Fitting a nanobody to a helix of 3-oxoacyl-ACP reductase

An exposed helix is an awkward thing to grip. It offers no deep pocket, and its charged side chains are comfortable in water, so a binder must repay the cost of covering them. The site here, on a 3-oxoacyl-ACP reductase from Pseudomonadota, was such a surface, mixing glutamates and a glutamine with alanines, valines and a methionine.

The target sequence was: MRLKDKVAIVVGAGQSPGEGMGNGRATALTFAREGAKVLCVDHHLESAQETVAMIAVTNGIAAAFKADVTKTADIKAMVKEAQSRWGRIDVLHNNVGVSLSGGDAELLVPTFLGT

The starting design, a 126-residue nanobody, was: EVQLVESGGGLVQPGGSLRLSCAASGRTSNILIMAWFRQAPGQEREFVAGIWVGSGLPLYADSVRGRFTNSRDNSKNTLYLQMNSLRAEDTAVYYCAAILRGDAIDVIRPSEYAYWGQGTLVTVSS

Here is the predicted structure of the unmutated complex.
Amino acid sequence: MRLKDKVAIVVGAGQSPGEGMGNGRATALTFAREGAKVLCVDHHLESAQETVAMIAVTNGIAAAFKADVTKTADIKAMVKEAQSRWGRIDVLHNNVGVSLSGGDAELLVPTFLGT
Amino acid sequence: EVQLVESGGGLVQPGGSLRLSCAASGRTSNILIMAWFRQAPGQEREFVAGIWVGSGLPLYADSVRGRFTNSRDNSKNTLYLQMNSLRAEDTAVYYCAAILRGDAIDVIRPSEYAYWGQGTLVTVSS
Repeated sequence: MRLKDKVAIVVGAGQSPGEGMGNGRATALTFAREGAKVLCVDHHLESAQETVAMIAVTNGIAAAFKADVTKTADIKAMVKEAQSRWGRIDVLHNNVGVSLSGGDAELLVPTFLGT
Repeated sequence: EVQLVESGGGLVQPGGSLRLSCAASGRTSNILIMAWFRQAPGQEREFVAGIWVGSGLPLYADSVRGRFTNSRDNSKNTLYLQMNSLRAEDTAVYYCAAILRGDAIDVIRPSEYAYWGQGTLVTVSS
């Protein structure tokens, strides 16, 4: 497992009903299969919960979180949630086209807030 | 205040097919997930298949993937489980269960489900 004991936040981890698998959902599933604990973030909570359940039936570890990543307060809250649950954050993947710190995979709270 | 009623169980030969139904009634508008569990004698209930009521996204345990198909009829609040290529190890009492809206949950654990049907027996035997 290439991500064993790592903690990932995947933004845009949900998906519209009836569509094929989106990149965010596929990334969350892949990270969980590789041993990561995944915070599945979407602005539609139920859609993130679907992804968490897909991870659960394959014995992965994940949690859902509702966030609008255009809002600084929500970015802070999702970082706190991952830290509270699992004590670290190793990976951020952004699949909604919103730059959180100048690119897809970089994660630190001060970087998110445009320090 | 959700009631779930299963039907469609019976005796079938290995390789045969059955279709189970689960009719939901009462305050069904808040159901998040409907699922099938099964329990063989001397075993704990195990997750078989589930479906998100809103999106229609199906979930399957690995032991049934490719053989069983979930579907639902929203107009009748009915969940179906089409079981094909049945095997002796599929013999069990099959239960319908529901989770109402809430926080993130472990959908394969029976303790997460607030509402259960009475069960319908499926026997796969020569």

Every structure and binding outcome here came from computation, with nothing measured in a lab. Residues are numbered sequentially along each chain, not by an antibody scheme. A script chose the substitutions, all in the binder, and each trial was built on and compared with the running best. At first that was the starting design, which the prediction could not place reliably on the target.

Trial 1 made Val107→Ala in the binder's third loop, CDR3, where the valine had no established contacts. Predicted binding was weaker. Trimming two methyl groups left the binder still without a dependable pose.

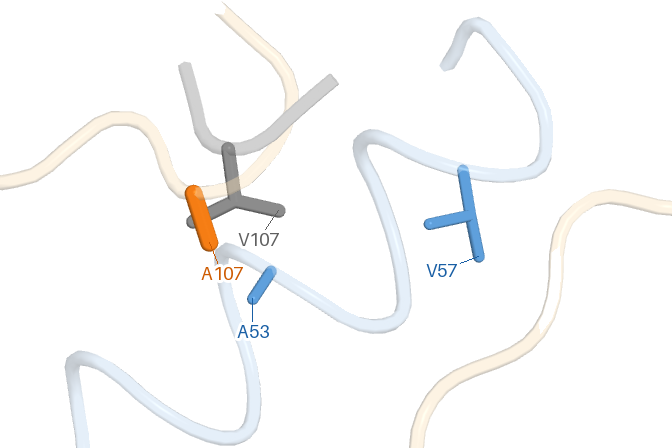
Val107→Ala near target Ala53 and Val57, with the old side chain gray, the new one orange and target residues blue. In every panel, a dashed line is a polar contact in that particular model; the text goes by what most predictions agree on, which may be fewer bonds.

Trial 2 paired Asp103→Asn with Ile108→Phe, at two CDR3 positions with no known partners. The pair underperformed in silico. It removed a negative charge and added a ring, but the placement stayed uncertain and neither change could be singled out.

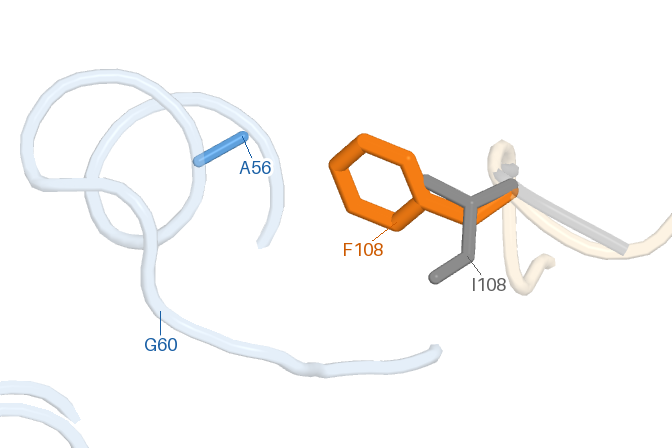
Ile108→Phe near target Ala56 and Gly60, with the old binder laid onto the new pose.

Trial 3 tried Val107→Ile, lengthening the unplaced valine by one carbon. The predicted effect was negative. As with alanine, no trustworthy contacts emerged to explain why.

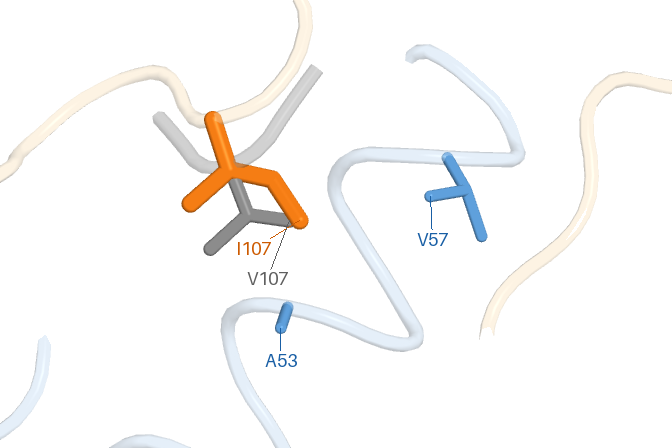
Val107→Ile beside target Ala53 and Val57.

Trial 4 moved to CDR2 with Leu59→Phe, replacing a leucine whose partners were unknown. This design was predicted to bind worse, and the aromatic ring found no reliable resting place.

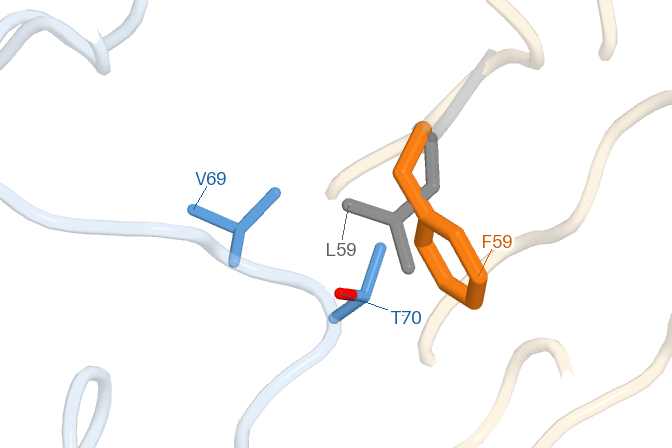
Leu59→Phe near target Val69 and Thr70, with the old binder laid onto the new pose.

Trial 5 combined Leu57→Glu and Leu59→Pro, exchanging two CDR2 leucines that had no defined contacts. Together they were predicted to be harmful. An added charge or a constrained backbone might have been responsible, but the pose remained too uncertain to tell.

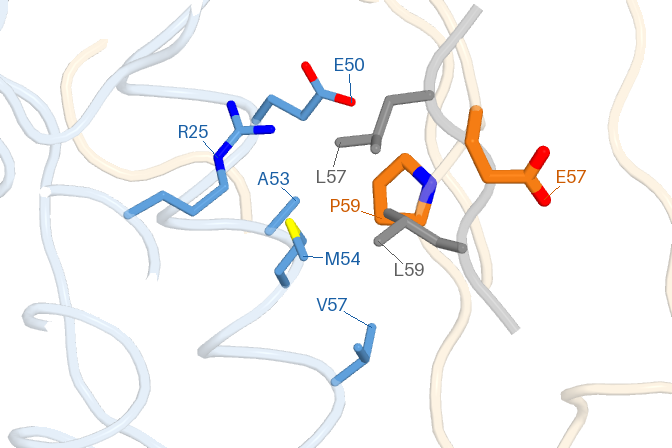
Leu57→Glu and Leu59→Pro with target Arg25, Glu50, Ala53, Met54 and Val57.

Trial 6 made Ser55→Ala, removing a CDR2 hydroxyl with no identified partner. Predicted binding weakened. The position could no longer form a side-chain hydrogen bond, though no firm pose showed whether that mattered.

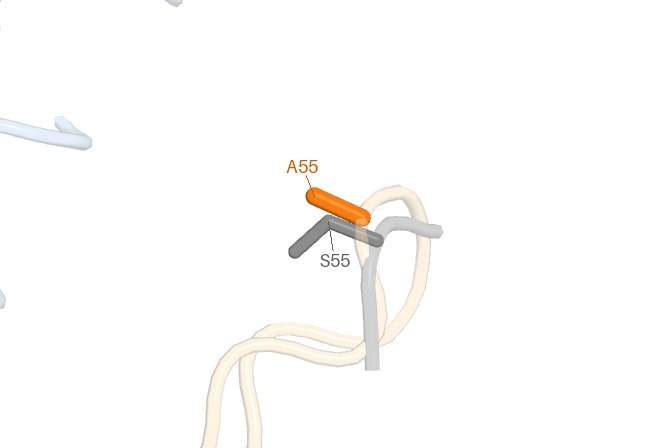
Ser55→Ala with the old binder laid onto the new pose and no target residue close enough to draw.

Trial 7 introduced Ser55→His and Val107→Tyr, putting rings in place of two small residues not yet located against the target. The combination underperformed in silico, and the docking stayed ambiguous.

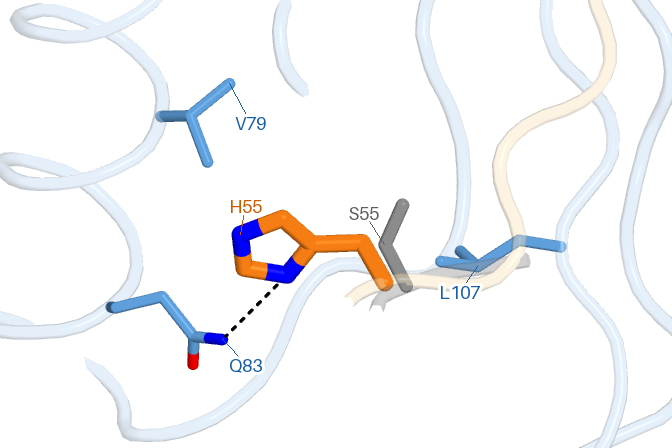
Ser55→His near target Val79, Gln83 and Leu107, with the old binder laid onto the new pose.

Trial 8 took Leu57→Ile together with Leu59→Trp, again with no dependable contacts for either leucine. The result was predicted to bind worse. Both positions stayed hydrophobic, but the added bulk produced no credible interface.

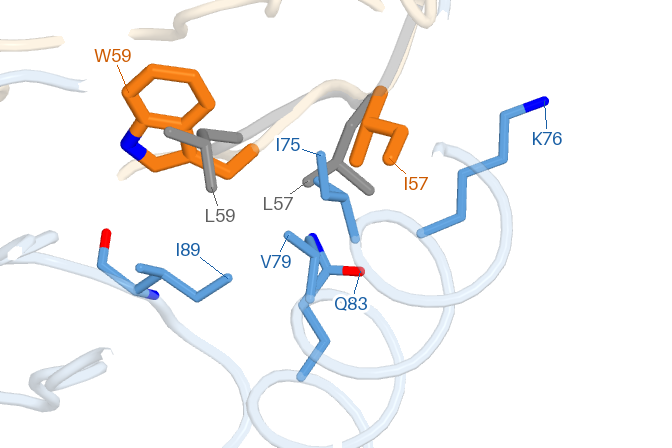
Leu57→Ile and Leu59→Trp near target Ile75, Lys76, Val79, Gln83 and Ile89, with the old binder laid onto the new pose.

Trial 9 changed one of those unplaced leucines alone, with Leu57→Tyr. The predicted effect was negative, and no settled pose was available to suggest a cause.

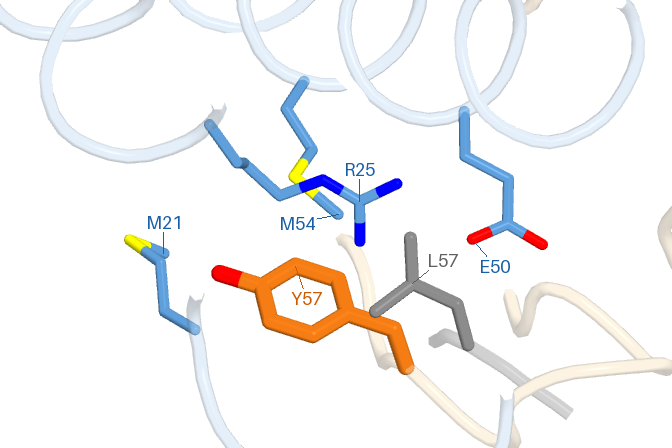
Leu57→Tyr with target Met21, Arg25, Glu50 and Met54.

Trial 10 made Gly54→Arg in CDR2, where the glycine had no side chain and no assigned contacts. The substitution was predicted to be helpful, and this design became the running best. The binder now sat in a confident pose, with Arg54 forming a salt bridge to target Glu46. A long, positively charged side chain probably suited this acidic end of the site and helped favor one orientation.

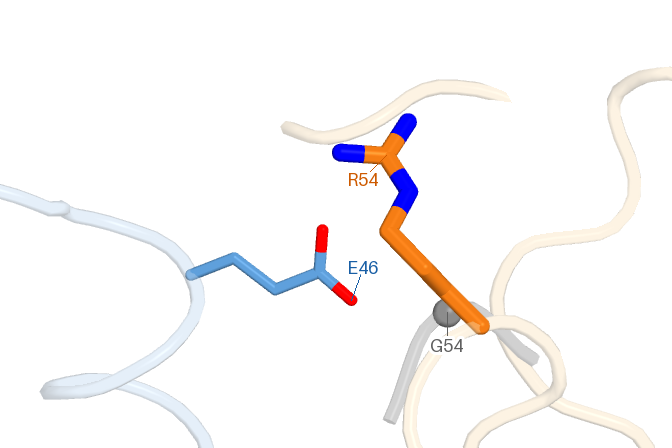
Gly54→Arg beside target Glu46.

Trial 11 added Leu59→Tyr and Ala104→Leu to the Arg54 design. Leu59 had rested against target Ala53 and Met54, while Ala104 in CDR3 only grazed target Gln49. Predicted binding was much weaker, and the binder no longer docked reliably. Either larger side chain might have crowded a close fit against the helix.

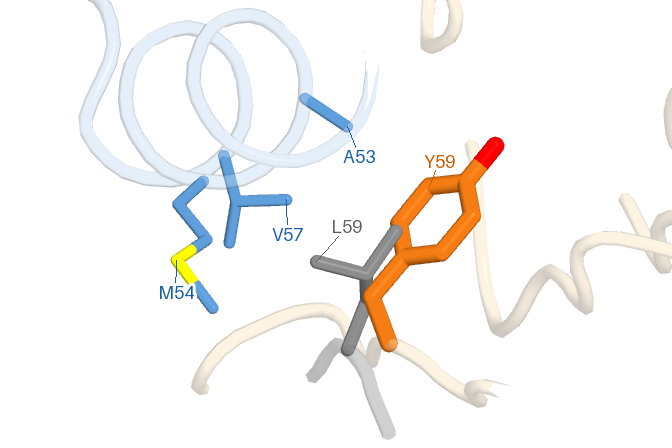
Leu59→Tyr with target Ala53, Met54 and Val57.

Trial 12 brought Trp52→Phe and Ser55→Thr, both in CDR2. The tryptophan had lain across target Glu46, Gln49, Glu50 and Ala53, and the serine had hydrogen-bonded to Glu50. This pair outperformed the running best in silico by a wide margin, and both substitutions were carried forward. Phe52 touched the same residues with a smaller ring, while Thr55 kept the hydrogen bond and also packed against Glu50. The ring may have seated more easily, or threonine's extra methyl may have filled a gap, but neither substitution was tested alone.

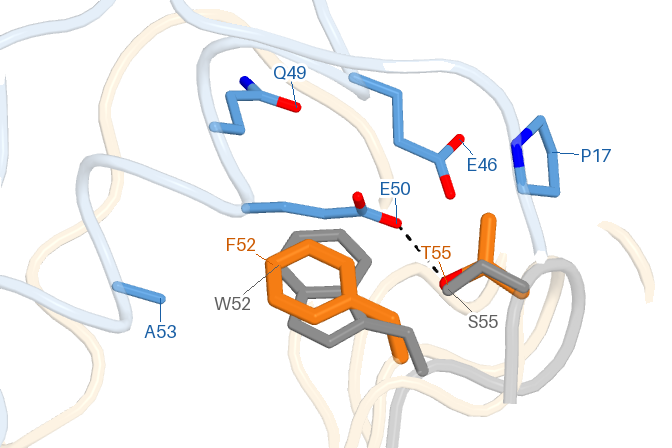
Trp52→Phe and Ser55→Thr with target Pro17, Glu46, Gln49, Glu50 and Ala53.

Trial 13 made Val107→Trp and Ile108→Pro in CDR3. The valine had been in contact with target Ala53, and the isoleucine with target Val57. The design was predicted to bind far worse, with no convincing pose left. Tryptophan could have been too large, or proline could have distorted the loop while giving up isoleucine's hydrophobic reach.

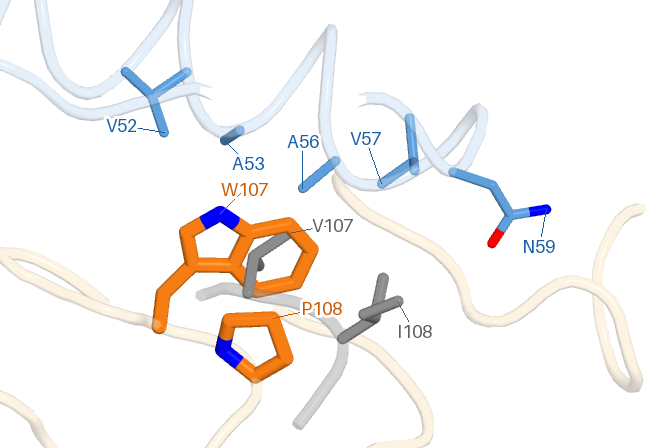
Val107→Trp and Ile108→Pro with target Val52, Ala53, Ala56, Val57 and Asn59.

Trial 14 coupled Arg101→Lys with Val107→Trp. Arg101, in CDR3, had formed its own salt bridge to target Glu46, and Val107 had leaned on target Ala53. The predicted effect was strongly negative, and the placement became uncertain. Lysine kept the charge but lacked arginine's broad hydrogen-bonding tip. Whether that mattered could not be separated from the tryptophan's effect.

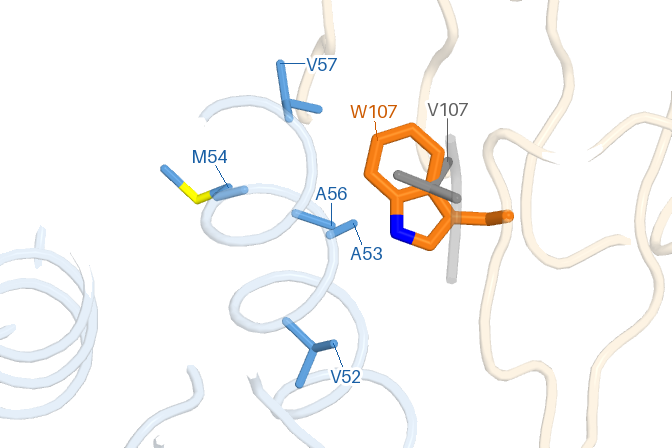
Val107→Trp with target Val52, Ala53, Met54, Ala56 and Val57.

Trial 15 tested Leu32→Ile in CDR1, where the leucine had pressed against target Glu46. This swap of isomers was predicted to be very harmful. Ile32 made no persistent contact with the target, and the salt bridge from binder Arg101 to Glu46 disappeared too. Isoleucine branches closer to the backbone, so leucine's shape had probably helped hold the neighboring charges in position.

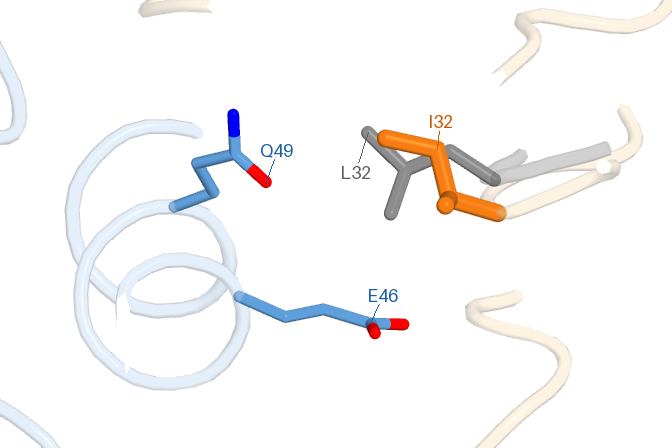
Leu32→Ile beside target Glu46 and Gln49.

Trial 16 made Arg54→Lys, replacing an arginine that both lay against target Glu46 and formed a salt bridge with it. The substitution was predicted to be harmless but no real gain, so the running best kept its arginine. Lys54 only brushed Glu46. That particular salt bridge therefore seemed dispensable in this design, perhaps because a nearby positive charge was enough.

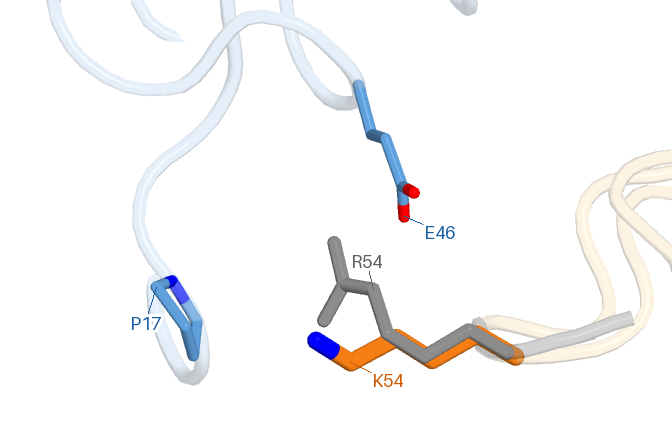
Arg54→Lys with target Pro17 and Glu46.

Trial 17 applied Val107→Trp by itself, at the valine resting on target Ala53. Predicted binding fell sharply, and no reliable pose survived. Target Ala53 is small and was also touched by binder Phe52 and Leu59, which likely left too little room for an indole. Since tryptophan alone could do this much damage, trials 13 and 14 said little about Pro108 or Lys101.

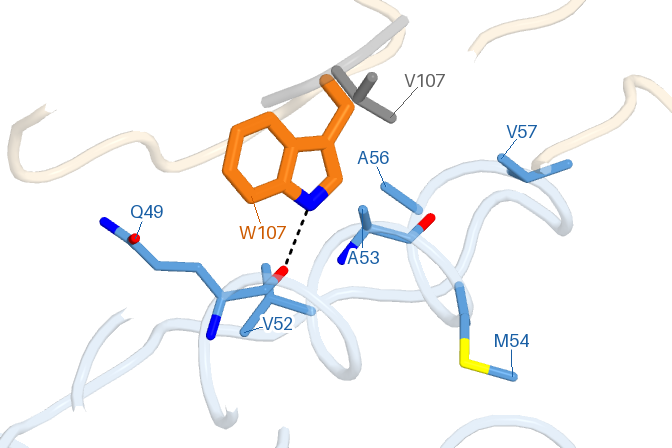
Val107→Trp with target Gln49, Val52, Ala53, Met54, Ala56 and Val57.

The best design overall came from trial 12 and carried Trp52→Phe, Gly54→Arg and Ser55→Thr. It had a confidently modelled interface and was predicted to bind far better than the start.

Its sequence was: EVQLVESGGGLVQPGGSLRLSCAASGRTSNILIMAWFRQAPGQEREFVAGIFVRTGLPLYADSVRGRFTNSRDNSKNTLYLQMNSLRAEDTAVYYCAAILRGDAIDVIRPSEYAYWGQGTLVTVSS

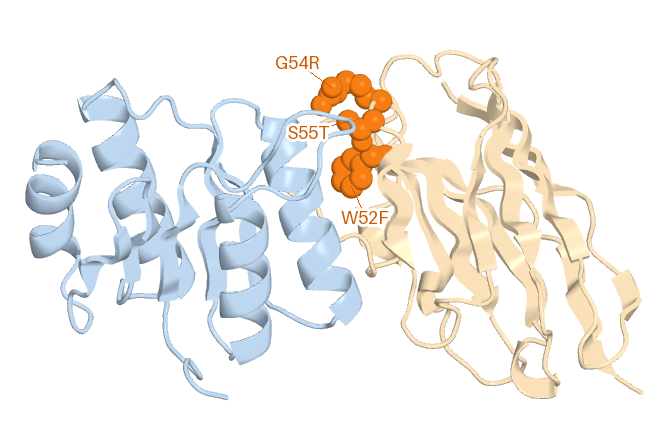
The final complex, with the target pale blue, the binder pale orange and the side chains that differ from the start as orange spheres.

At the acidic end of this helix, the predictions favored positive charge supported by close packing. Binder Arg54 and Arg101 both paired with target Glu46, with binder Leu32 packed against it as well. Lysine served about equally at position 54, whereas position 32 needed leucine's shape over isoleucine's. In the middle, the favored combination was phenylalanine at 52, lying across the helix, and threonine at 55, offering a hydroxyl and a methyl to target Glu50. The backbone of binder Gly102 added a hydrogen bond to target Gln49.

Along the nonpolar stretch, the predictions favored keeping medium-sized aliphatic side chains: binder Leu57 on target Glu50 and Met54, Leu59 on Ala53 and Met54, Val107 on Ala53, and Ile108 on Val57, which the binder's framework Phe47 also touched. No design that altered those aliphatic residues did better, although many were paired changes or were tried before a reliable pose existed. The clearest things to avoid in the predictions were isoleucine at 32 and tryptophan at 107, with weaker evidence against aromatic rings at 57 and 59.